Designing a minibinder for N-acetylglucosamine-induced protein 1

We start with a 63-residue, four-helix binder that lays its third and fourth helices against our target, the eukaryotic N-acetylglucosamine-induced protein 1. All the structures and binding outcomes we discuss are computed, not measured.

The target: MFACDSKLTLYLDLGDINQFRRAPLDLRKYLKYTAKLKAAYSSISNFIITERLRWTTLEPRAGPFEHPEDYKILYNDWPYALDPQITHLVCWVKFELAEDPTTNRSTPEAEKQMDDFVTRTFGNHLPEGSVVWFKNYKALKSVHDLEHFHIMLHGASESFLRAVTGGDVPMVEKVGI

The starting binder: MSRKLKLVLRVLRRSKNRRFRDAVKNPQLRQAIKLIVRSLPDKSFKETLEQVMYFIFMPQYTY

Predicted starting complex, target first:
């Protein structure tokens, strides 16, 4: 895990856009929250597995995206202060989404698996251009034990979001404050 | 592509930080940046760029 200070240092290192440092309050809340989770659960991954995913096994039942128990779509617990019409979701998976070590990007097979899944689940139900996905190409060995990728939607309805997330609620709503 | 989006991509492409340059080279991340910029039509260039920069660092705070 990396400290918040490196993000602030990064903005300073850009030099020519130094004044574009807005919304540090959200970052401060995030770091406070994650420190609390680490104290209570030993790691963020343990918290996610036990409380958000409620998975009792990480072993997939079938091939990539073939069995619904092998993936789960949840809200990102700490989305940045984006336009409210953008929804940020995370798809957690029990199977590998392989990366090409020479490019630090997903393999063509993994890209196709994610693209087909996103098209089936979101793209076919939403206007063209309103769905994007990405995986951090340097999803480093930070290594998680818990494979995932990101989905962002523009303008999706609450009923659609409820259906695809299985009724998940954003973390902000859960904390009640 | 809009003038604001072109300018955002130019600034990221010329950054001293490799993470911003790499994000512009990744097709999926570039599409996400386009979506973010499109969703902020009433925000200034500076505000829009800040949101894109925060987005690029979001993986440090993803579970």
């Amino acid at each position: 895990m990396f400290a918040c200070d490196s993000k602030l240092t990064l903005y300073l290192d850009l030099g020519d856009i130094n004044q574009f440092r807005r919304a540090p309050l959200d970052l401060r809340k995030y770091l406070k929250y994650t420190a609390k989770l680490k104290a209570a659960y030993s790691s963020i991954s343990n918290f996610i597995i036990t409380e958000r995913l409620r998975w009792t096994t990480l072993e997939p039942r079938a091939g990539p995206f073939e069995h619904p128990e092998d993936y789960k779509i949840l809200y990102n617990d700490w989305p940045y202060a984006l336009d409210p019409q953008i929804t940020h979701l995370v798809c957690w998976v029990k199977f590998e989404l392989a990366e090409d070590p020479t490019t630090n990007r997903s393999t063509p097979e993994a890209e196709k698996q994610m693209d087909d899944f996103v098209t089936r689940t979101f793209g076919n139900h939403l206007p063209e251009g309103s769905v994007v996905w990405f995986k951090n190409y340097k999803a480093l060995k930070s290594v998680h034990d818990l494979e995932h990728f990101h989905i962002m939607l523009h303008g999706a309805s609450e009923s659609f979001l409820r259906a695809v997330t299985g009724g998940d609620v954003p973390m902000v709503e859960k904390v009640g404050i | 592509m809009s003038r604001k989006l072109k300018l955002v991509l130019r600034v990221l492409r010329r950054s001293k930080n490799r993470r911003f340059r790499d994000a512009v080279k990744n097709p999926q991340l570039r599409q996400a940046i386009k979506l973010i910029v499109r969703s902020l039509p009433d925000k200034s260039f500076k505000e829009t760029l800040e949101q894109v920069m925060y987005f690029i660092f979001m993986p440090q705070y993803t579970y």

Binder helix 3 rests on the target's strands, around Val132, Phe134 and Met152. Helix 4 runs past target Tyr80, and the binder's terminal Tyr63 nestles among target Ile44, Ile48 and Trp92. Each candidate makes substitutions in the best binder so far, the incumbent.

1. Lys46→Arg changes a helix 4 residue with no lasting target contact. On this substitution, the prediction is that binding is essentially unaffected. Arginine reaches target Tyr11, but binder Tyr63 loses a backbone hydrogen bond, perhaps offsetting the gain. We keep lysine.

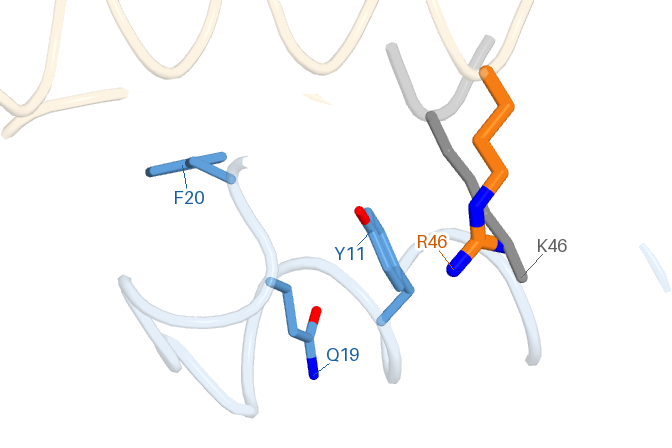
Lys46→Arg near target Tyr11 and Phe20, with the old side chain gray, the new one orange and target residues blue. These views use one predicted model apiece and draw its polar contacts as dashes; the description keeps to bonds found in a majority of the models.

2. Next come Asp22→Thr, Gln31→His, Gln51→Tyr and Tyr54→His. Asp22 has no steady partner, Gln31 touches target Val132, Gln51 grazes target Leu82, and Tyr54 lies against target Ala23 and Tyr80. Carrying these, the binder is expected to attach far less firmly. No reliable placement emerges, so contacts cannot explain the loss.

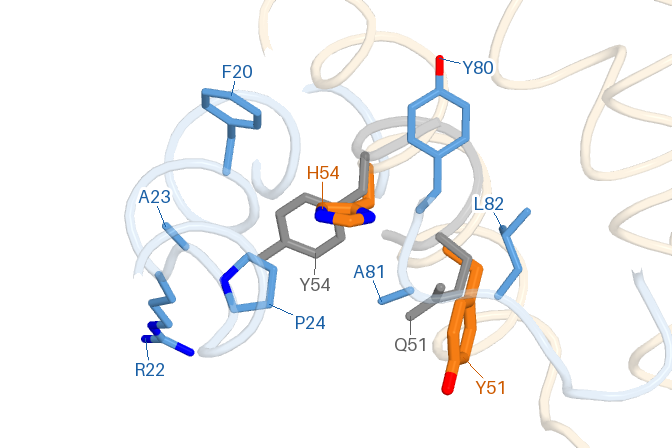
Tyr54→His and Gln51→Tyr near target Ala23, Tyr80 and Leu82.

3. Consider Phe57→Glu, at a helix 4 position without a regular partner. Relative to the incumbent, predicted affinity is neither raised nor lowered. Glutamate meets target Phe20, which offers its charge no complement and apparently adds little. Phenylalanine stays.

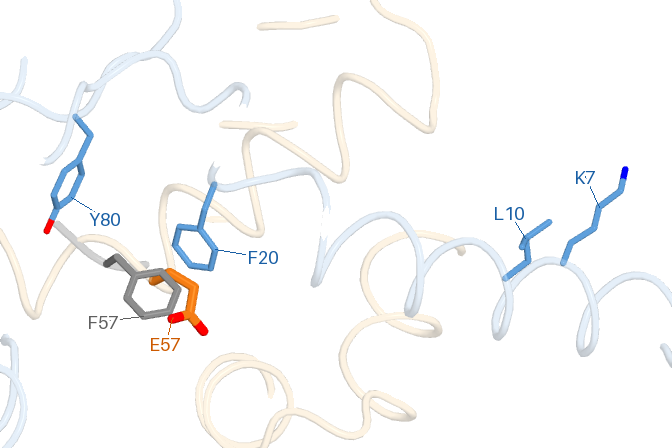
Phe57→Glu near target Lys7, Leu10 and Phe20.

4. Ser39→Ala removes a helix 3 hydroxyl beside target Asp83 and Ile86. Here, modelled binding improves, and we have a new incumbent. Alanine sits against target Ile86 and His154, while binder Lys43 gains a salt bridge to target Asp83. Alanine favors helices more than serine does, which may steady this stretch.

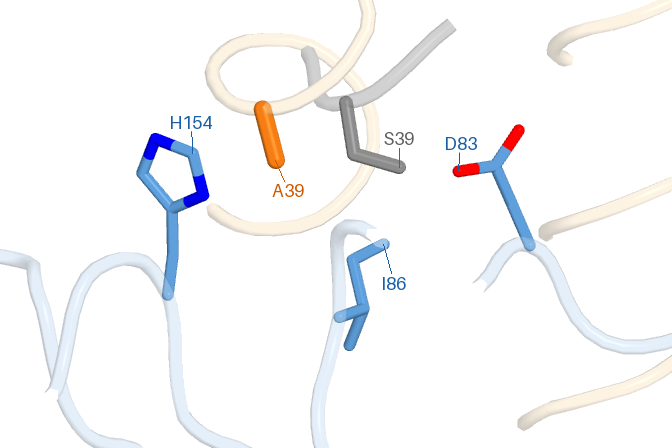
Ser39→Ala near target Asp83, Ile86 and His154.

5. Now take Lys16→Pro, Ile36→Val, Gln51→Thr and Gln60→Thr. Loop residue Lys16 brushes target Asp13, Ile36 contacts target Ile86 and Met152, Gln51 hydrogen-bonds to the target backbone at Ala81 and Asp83, and Gln60's backbone bonds to target Tyr30. With these, the binder is predicted to hold far less firmly. Its position becomes uncertain, and we cannot single out a cause.

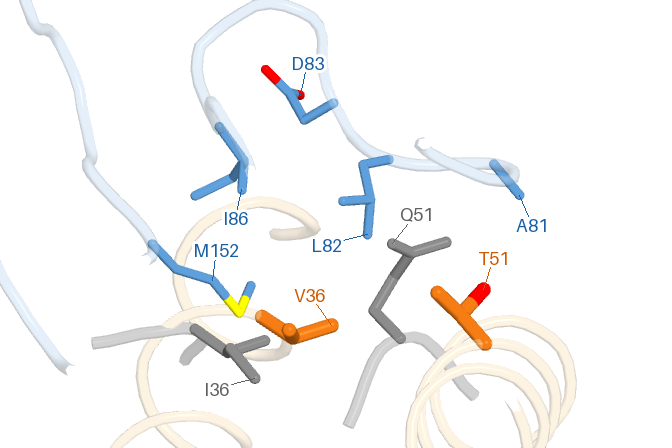
Gln51→Thr and Ile36→Val near target Ala81, Asp83, Ile86 and Met152.

6. Consider Phe20→Tyr in helix 2 and Pro59→Ala in helix 4. The phenylalanine leans on target Ile17, and the proline skims target Asn136. Computed affinity is raised, and both are carried forward. The binder shifts: Ala59 meets target Tyr80, Tyr54 hydrogen-bonds to target Asp26, and Tyr20 makes only glancing contacts. Removing proline may relax the helix, though neither substitution is tested alone.

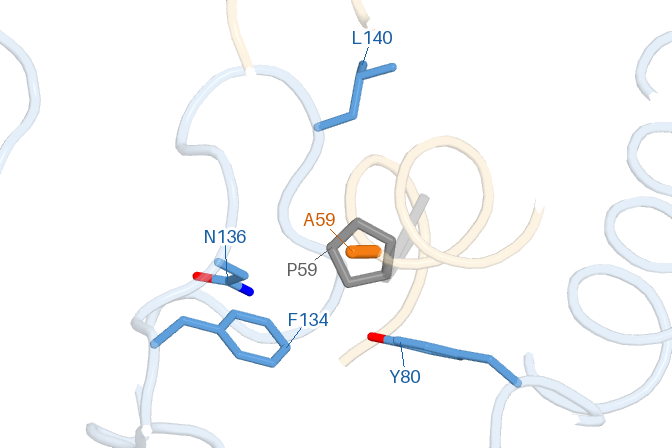
Pro59→Ala near target Tyr80, Phe134 and Asn136.

7. Ala39→Gln lengthens the side chain facing target Ile86 and His154. As for predicted binding, it is about the same, so alanine stays. Glutamine hydrogen-bonds to that histidine, but binder Leu35 loses some packing, possibly an even trade. Like alanine, glutamine suits a helix better than serine does.

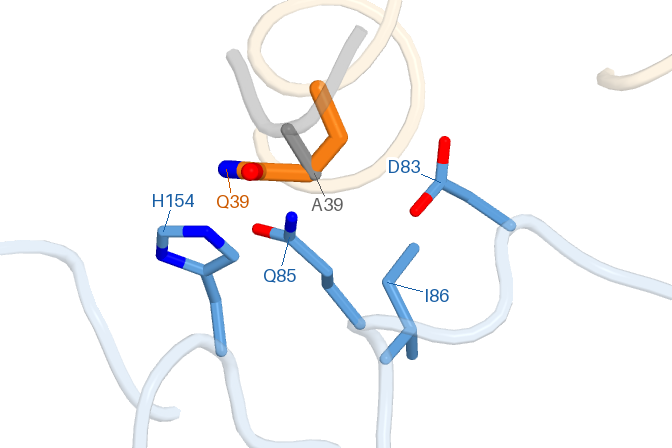
Ala39→Gln near target Asp83, Ile86 and His154.

8. This candidate combines Arg14→Thr, Lys46→Ile, Tyr54→Ile and Thr62→Ile. Arg14 and Lys46 hardly reach the target, whereas Tyr54 and Thr62 hydrogen-bond to target Asp26 and Tyr80, respectively. Carrying all four, the binder is expected to attach less firmly. Ile54 makes only light contact, and Ile62 moves to target His150. Isoleucine's side chain can supply neither hydrogen bond, which plausibly contributes.

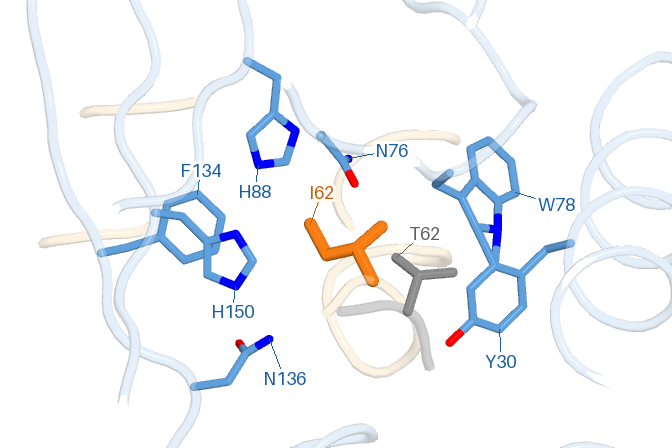
Thr62→Ile near target Tyr30, Asn136 and His150.

9. Consider Arg3→Lys, in helix 1 and clear of the interface. Predicted affinity neither rises nor falls appreciably. Lysine keeps the charge and likewise finds no partner. Binder Arg38 loses its bonds to the target backbone, apparently at little cost. The incumbent stands.

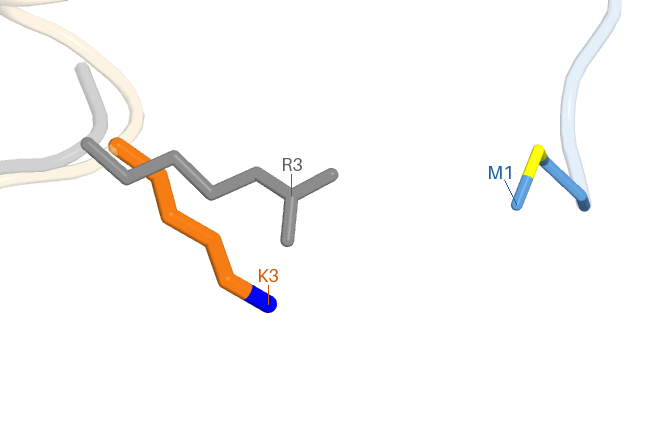
Arg3→Lys with target Met1.

10. We turn to Gln28→Asn, Leu29→Val, Glu50→Ser and Tyr63→Asn. Gln28 and Leu29 both touch target Phe134, Glu50 grazes target Gln19, and Tyr63 fills its pocket while hydrogen-bonding to target Asp77. With this set, modelled binding suffers greatly. Asn28 still reaches the phenylalanine, but Val29 disengages, and Ser50 and Asn63 only brush the surface. Lost hydrophobic packing is a likely cause.

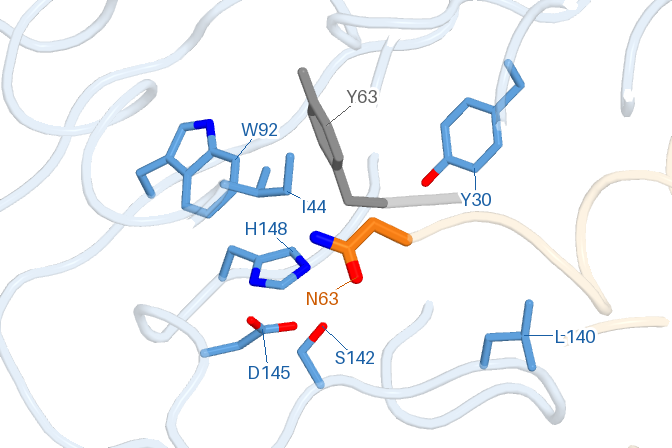
Tyr63→Asn near target Tyr30, Ile44 and Trp92.

11. Here we have Leu7→Ile, Tyr20→Ser, Tyr54→Trp and Ile56→Lys. Of the old residues, only Tyr54 is well engaged, lying among target Arg22, Ala23 and Tyr80 and bonding to target Asp26. So altered, the binder is predicted to attach far less firmly. Tryptophan packs broadly but trades the aspartate bond for one to target Tyr80's backbone, and the other three touch little or nothing. That trade may matter, as may changes within the binder's own fold.

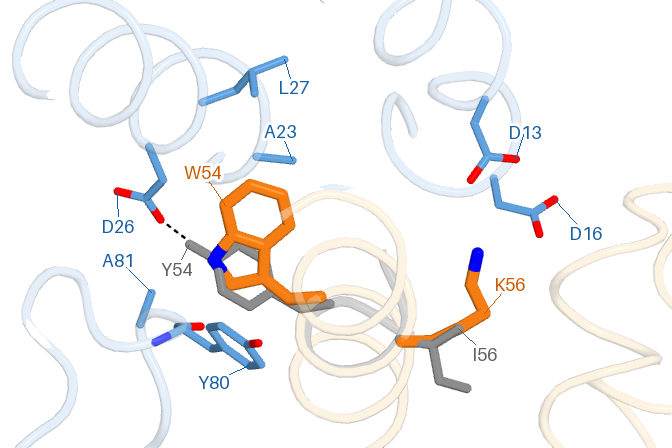
Tyr54→Trp and Ile56→Lys near target Ala23, Asp26 and Tyr80.

12. Consider Leu29→Val alone, where helix 3 meets target Phe134 and Tyr137. Relative to the incumbent, computed affinity is lowered. Valine loses both contacts, probably because it is too short to reach the rings. The drop is smaller than candidate 10's, suggesting that the other substitutions there add a cost.

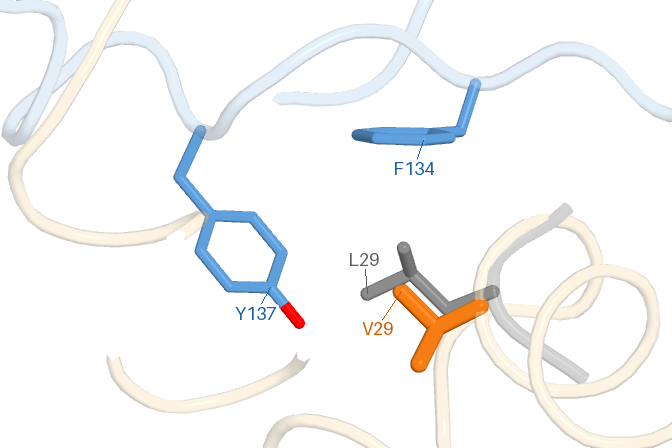
Leu29→Val near target Phe134 and Tyr137.

13. Leu35→Gln comes paired with Tyr63→Gly. Leu35 covers the target's strands around Ile86, Val132 and Met152, and Tyr63 occupies the pocket by target Trp92. On the matter of this pair, predicted binding suffers badly. There is no dependable pose to inspect, but stripping hydrophobic side chains from two separate patches could explain it.

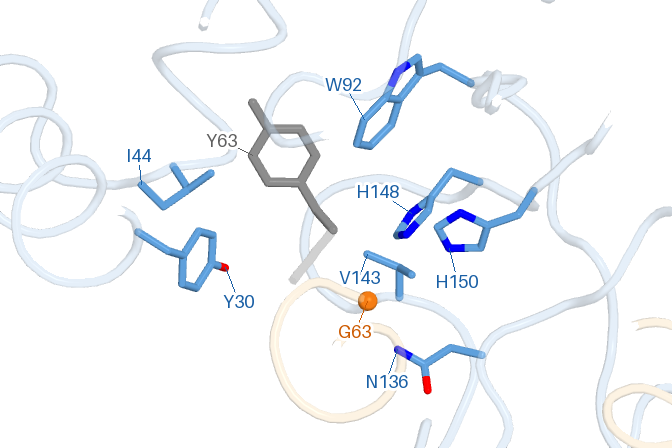
Tyr63→Gly near target Tyr30, Ile44 and Trp92.

14. Next are Gln28→Arg, Leu35→Phe, Gln51→Thr and Met53→Gln. Gln28 rests on target Trp133 and Phe134, Leu35 covers the strands, Gln51 skims target Leu82, and Met53 touches target Asp16. Carrying these, the binder is expected to attach more firmly, and it becomes the incumbent. Arg28 reaches target Glu111 and bonds to target Trp133's backbone. Phe35 spreads a larger side chain over the same patch, Thr51 settles on target Leu82, and Gln53 bonds to the target backbone at Gly15 and Ile17. Both packing and hydrogen bonding may help, but we cannot divide the credit.

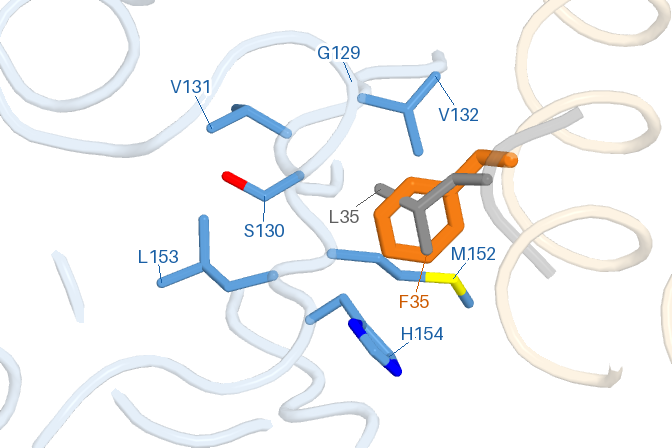
Leu35→Phe near target Val132, Met152 and His154.

15. Consider Arg28→Leu, beside target Glu111, Trp133 and Phe134. Against the incumbent, predicted affinity is lowered. Leucine keeps both aromatic neighbors but loses the glutamate and the backbone hydrogen bond, suggesting that this site rewards a long side chain with a polar tip.

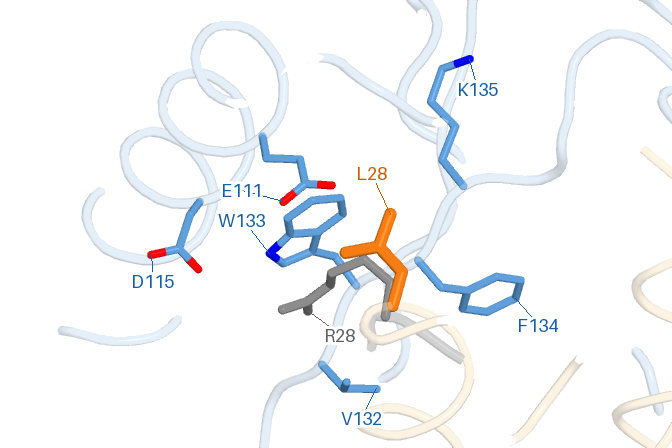
Arg28→Leu near target Glu111, Trp133 and Phe134.

16. Now take Glu50→Lys and Tyr54→Trp. Glu50 hydrogen-bonds to target Asn18 and forms a salt bridge with target Arg22, while Tyr54 bonds to target Asp26. With this pair, modelled binding suffers. The binder shifts and those bonds vanish, leaving Lys50 scarcely in contact and Trp54 against target Ala23 and the backbone of target Tyr80. Charge reversal and the missing hydroxyl may both contribute.

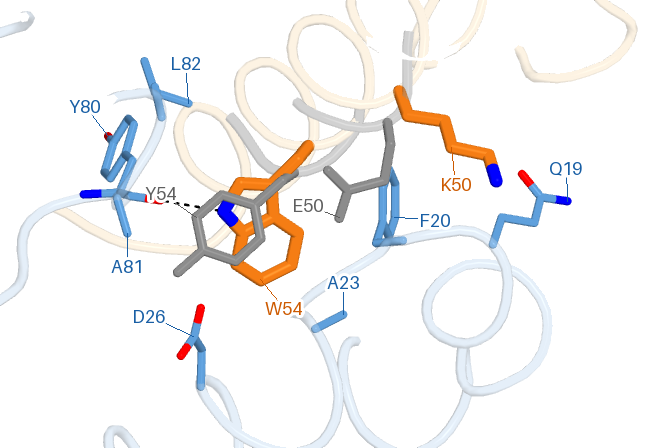
Tyr54→Trp and Glu50→Lys near target Gln19, Ala23, Asp26 and Tyr80.

Our best design is therefore candidate 14, predicted to bind far better than the start, with a confidently modelled interface. It carries Phe20→Tyr, Gln28→Arg, Leu35→Phe, Ser39→Ala, Gln51→Thr, Met53→Gln and Pro59→Ala.

Its sequence: MSRKLKLVLRVLRRSKNRRYRDAVKNPRLRQAIKFIVRALPDKSFKETLETVQYFIFMAQYTY

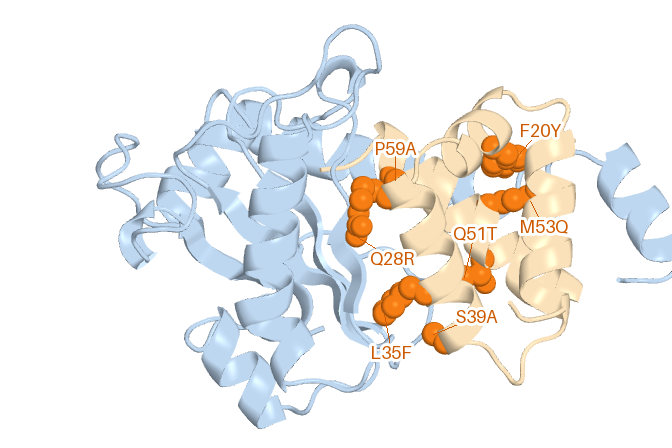
The final complex, with the target pale blue, the binder pale orange and side chains that differ from the start as orange spheres.

So what does this target want? Along binder helix 3, the predictions favor arginine over leucine at 28, leucine's reach at 29, and a helix former such as alanine or glutamine at 39. Single substitutions support each of these.

Less certainly, since the evidence comes from combined substitutions, they favor a large hydrophobic residue at 35 over the target's strands, glutamate at 50 facing target Arg22, tyrosine at 54 bonding to target Asp26, alanine at 59, and tyrosine at 63 in the pocket by target Trp92. They argue against shortening 29, reversing the charge at 50, replacing Tyr54, or giving up hydrophobic bulk at 35 and 63.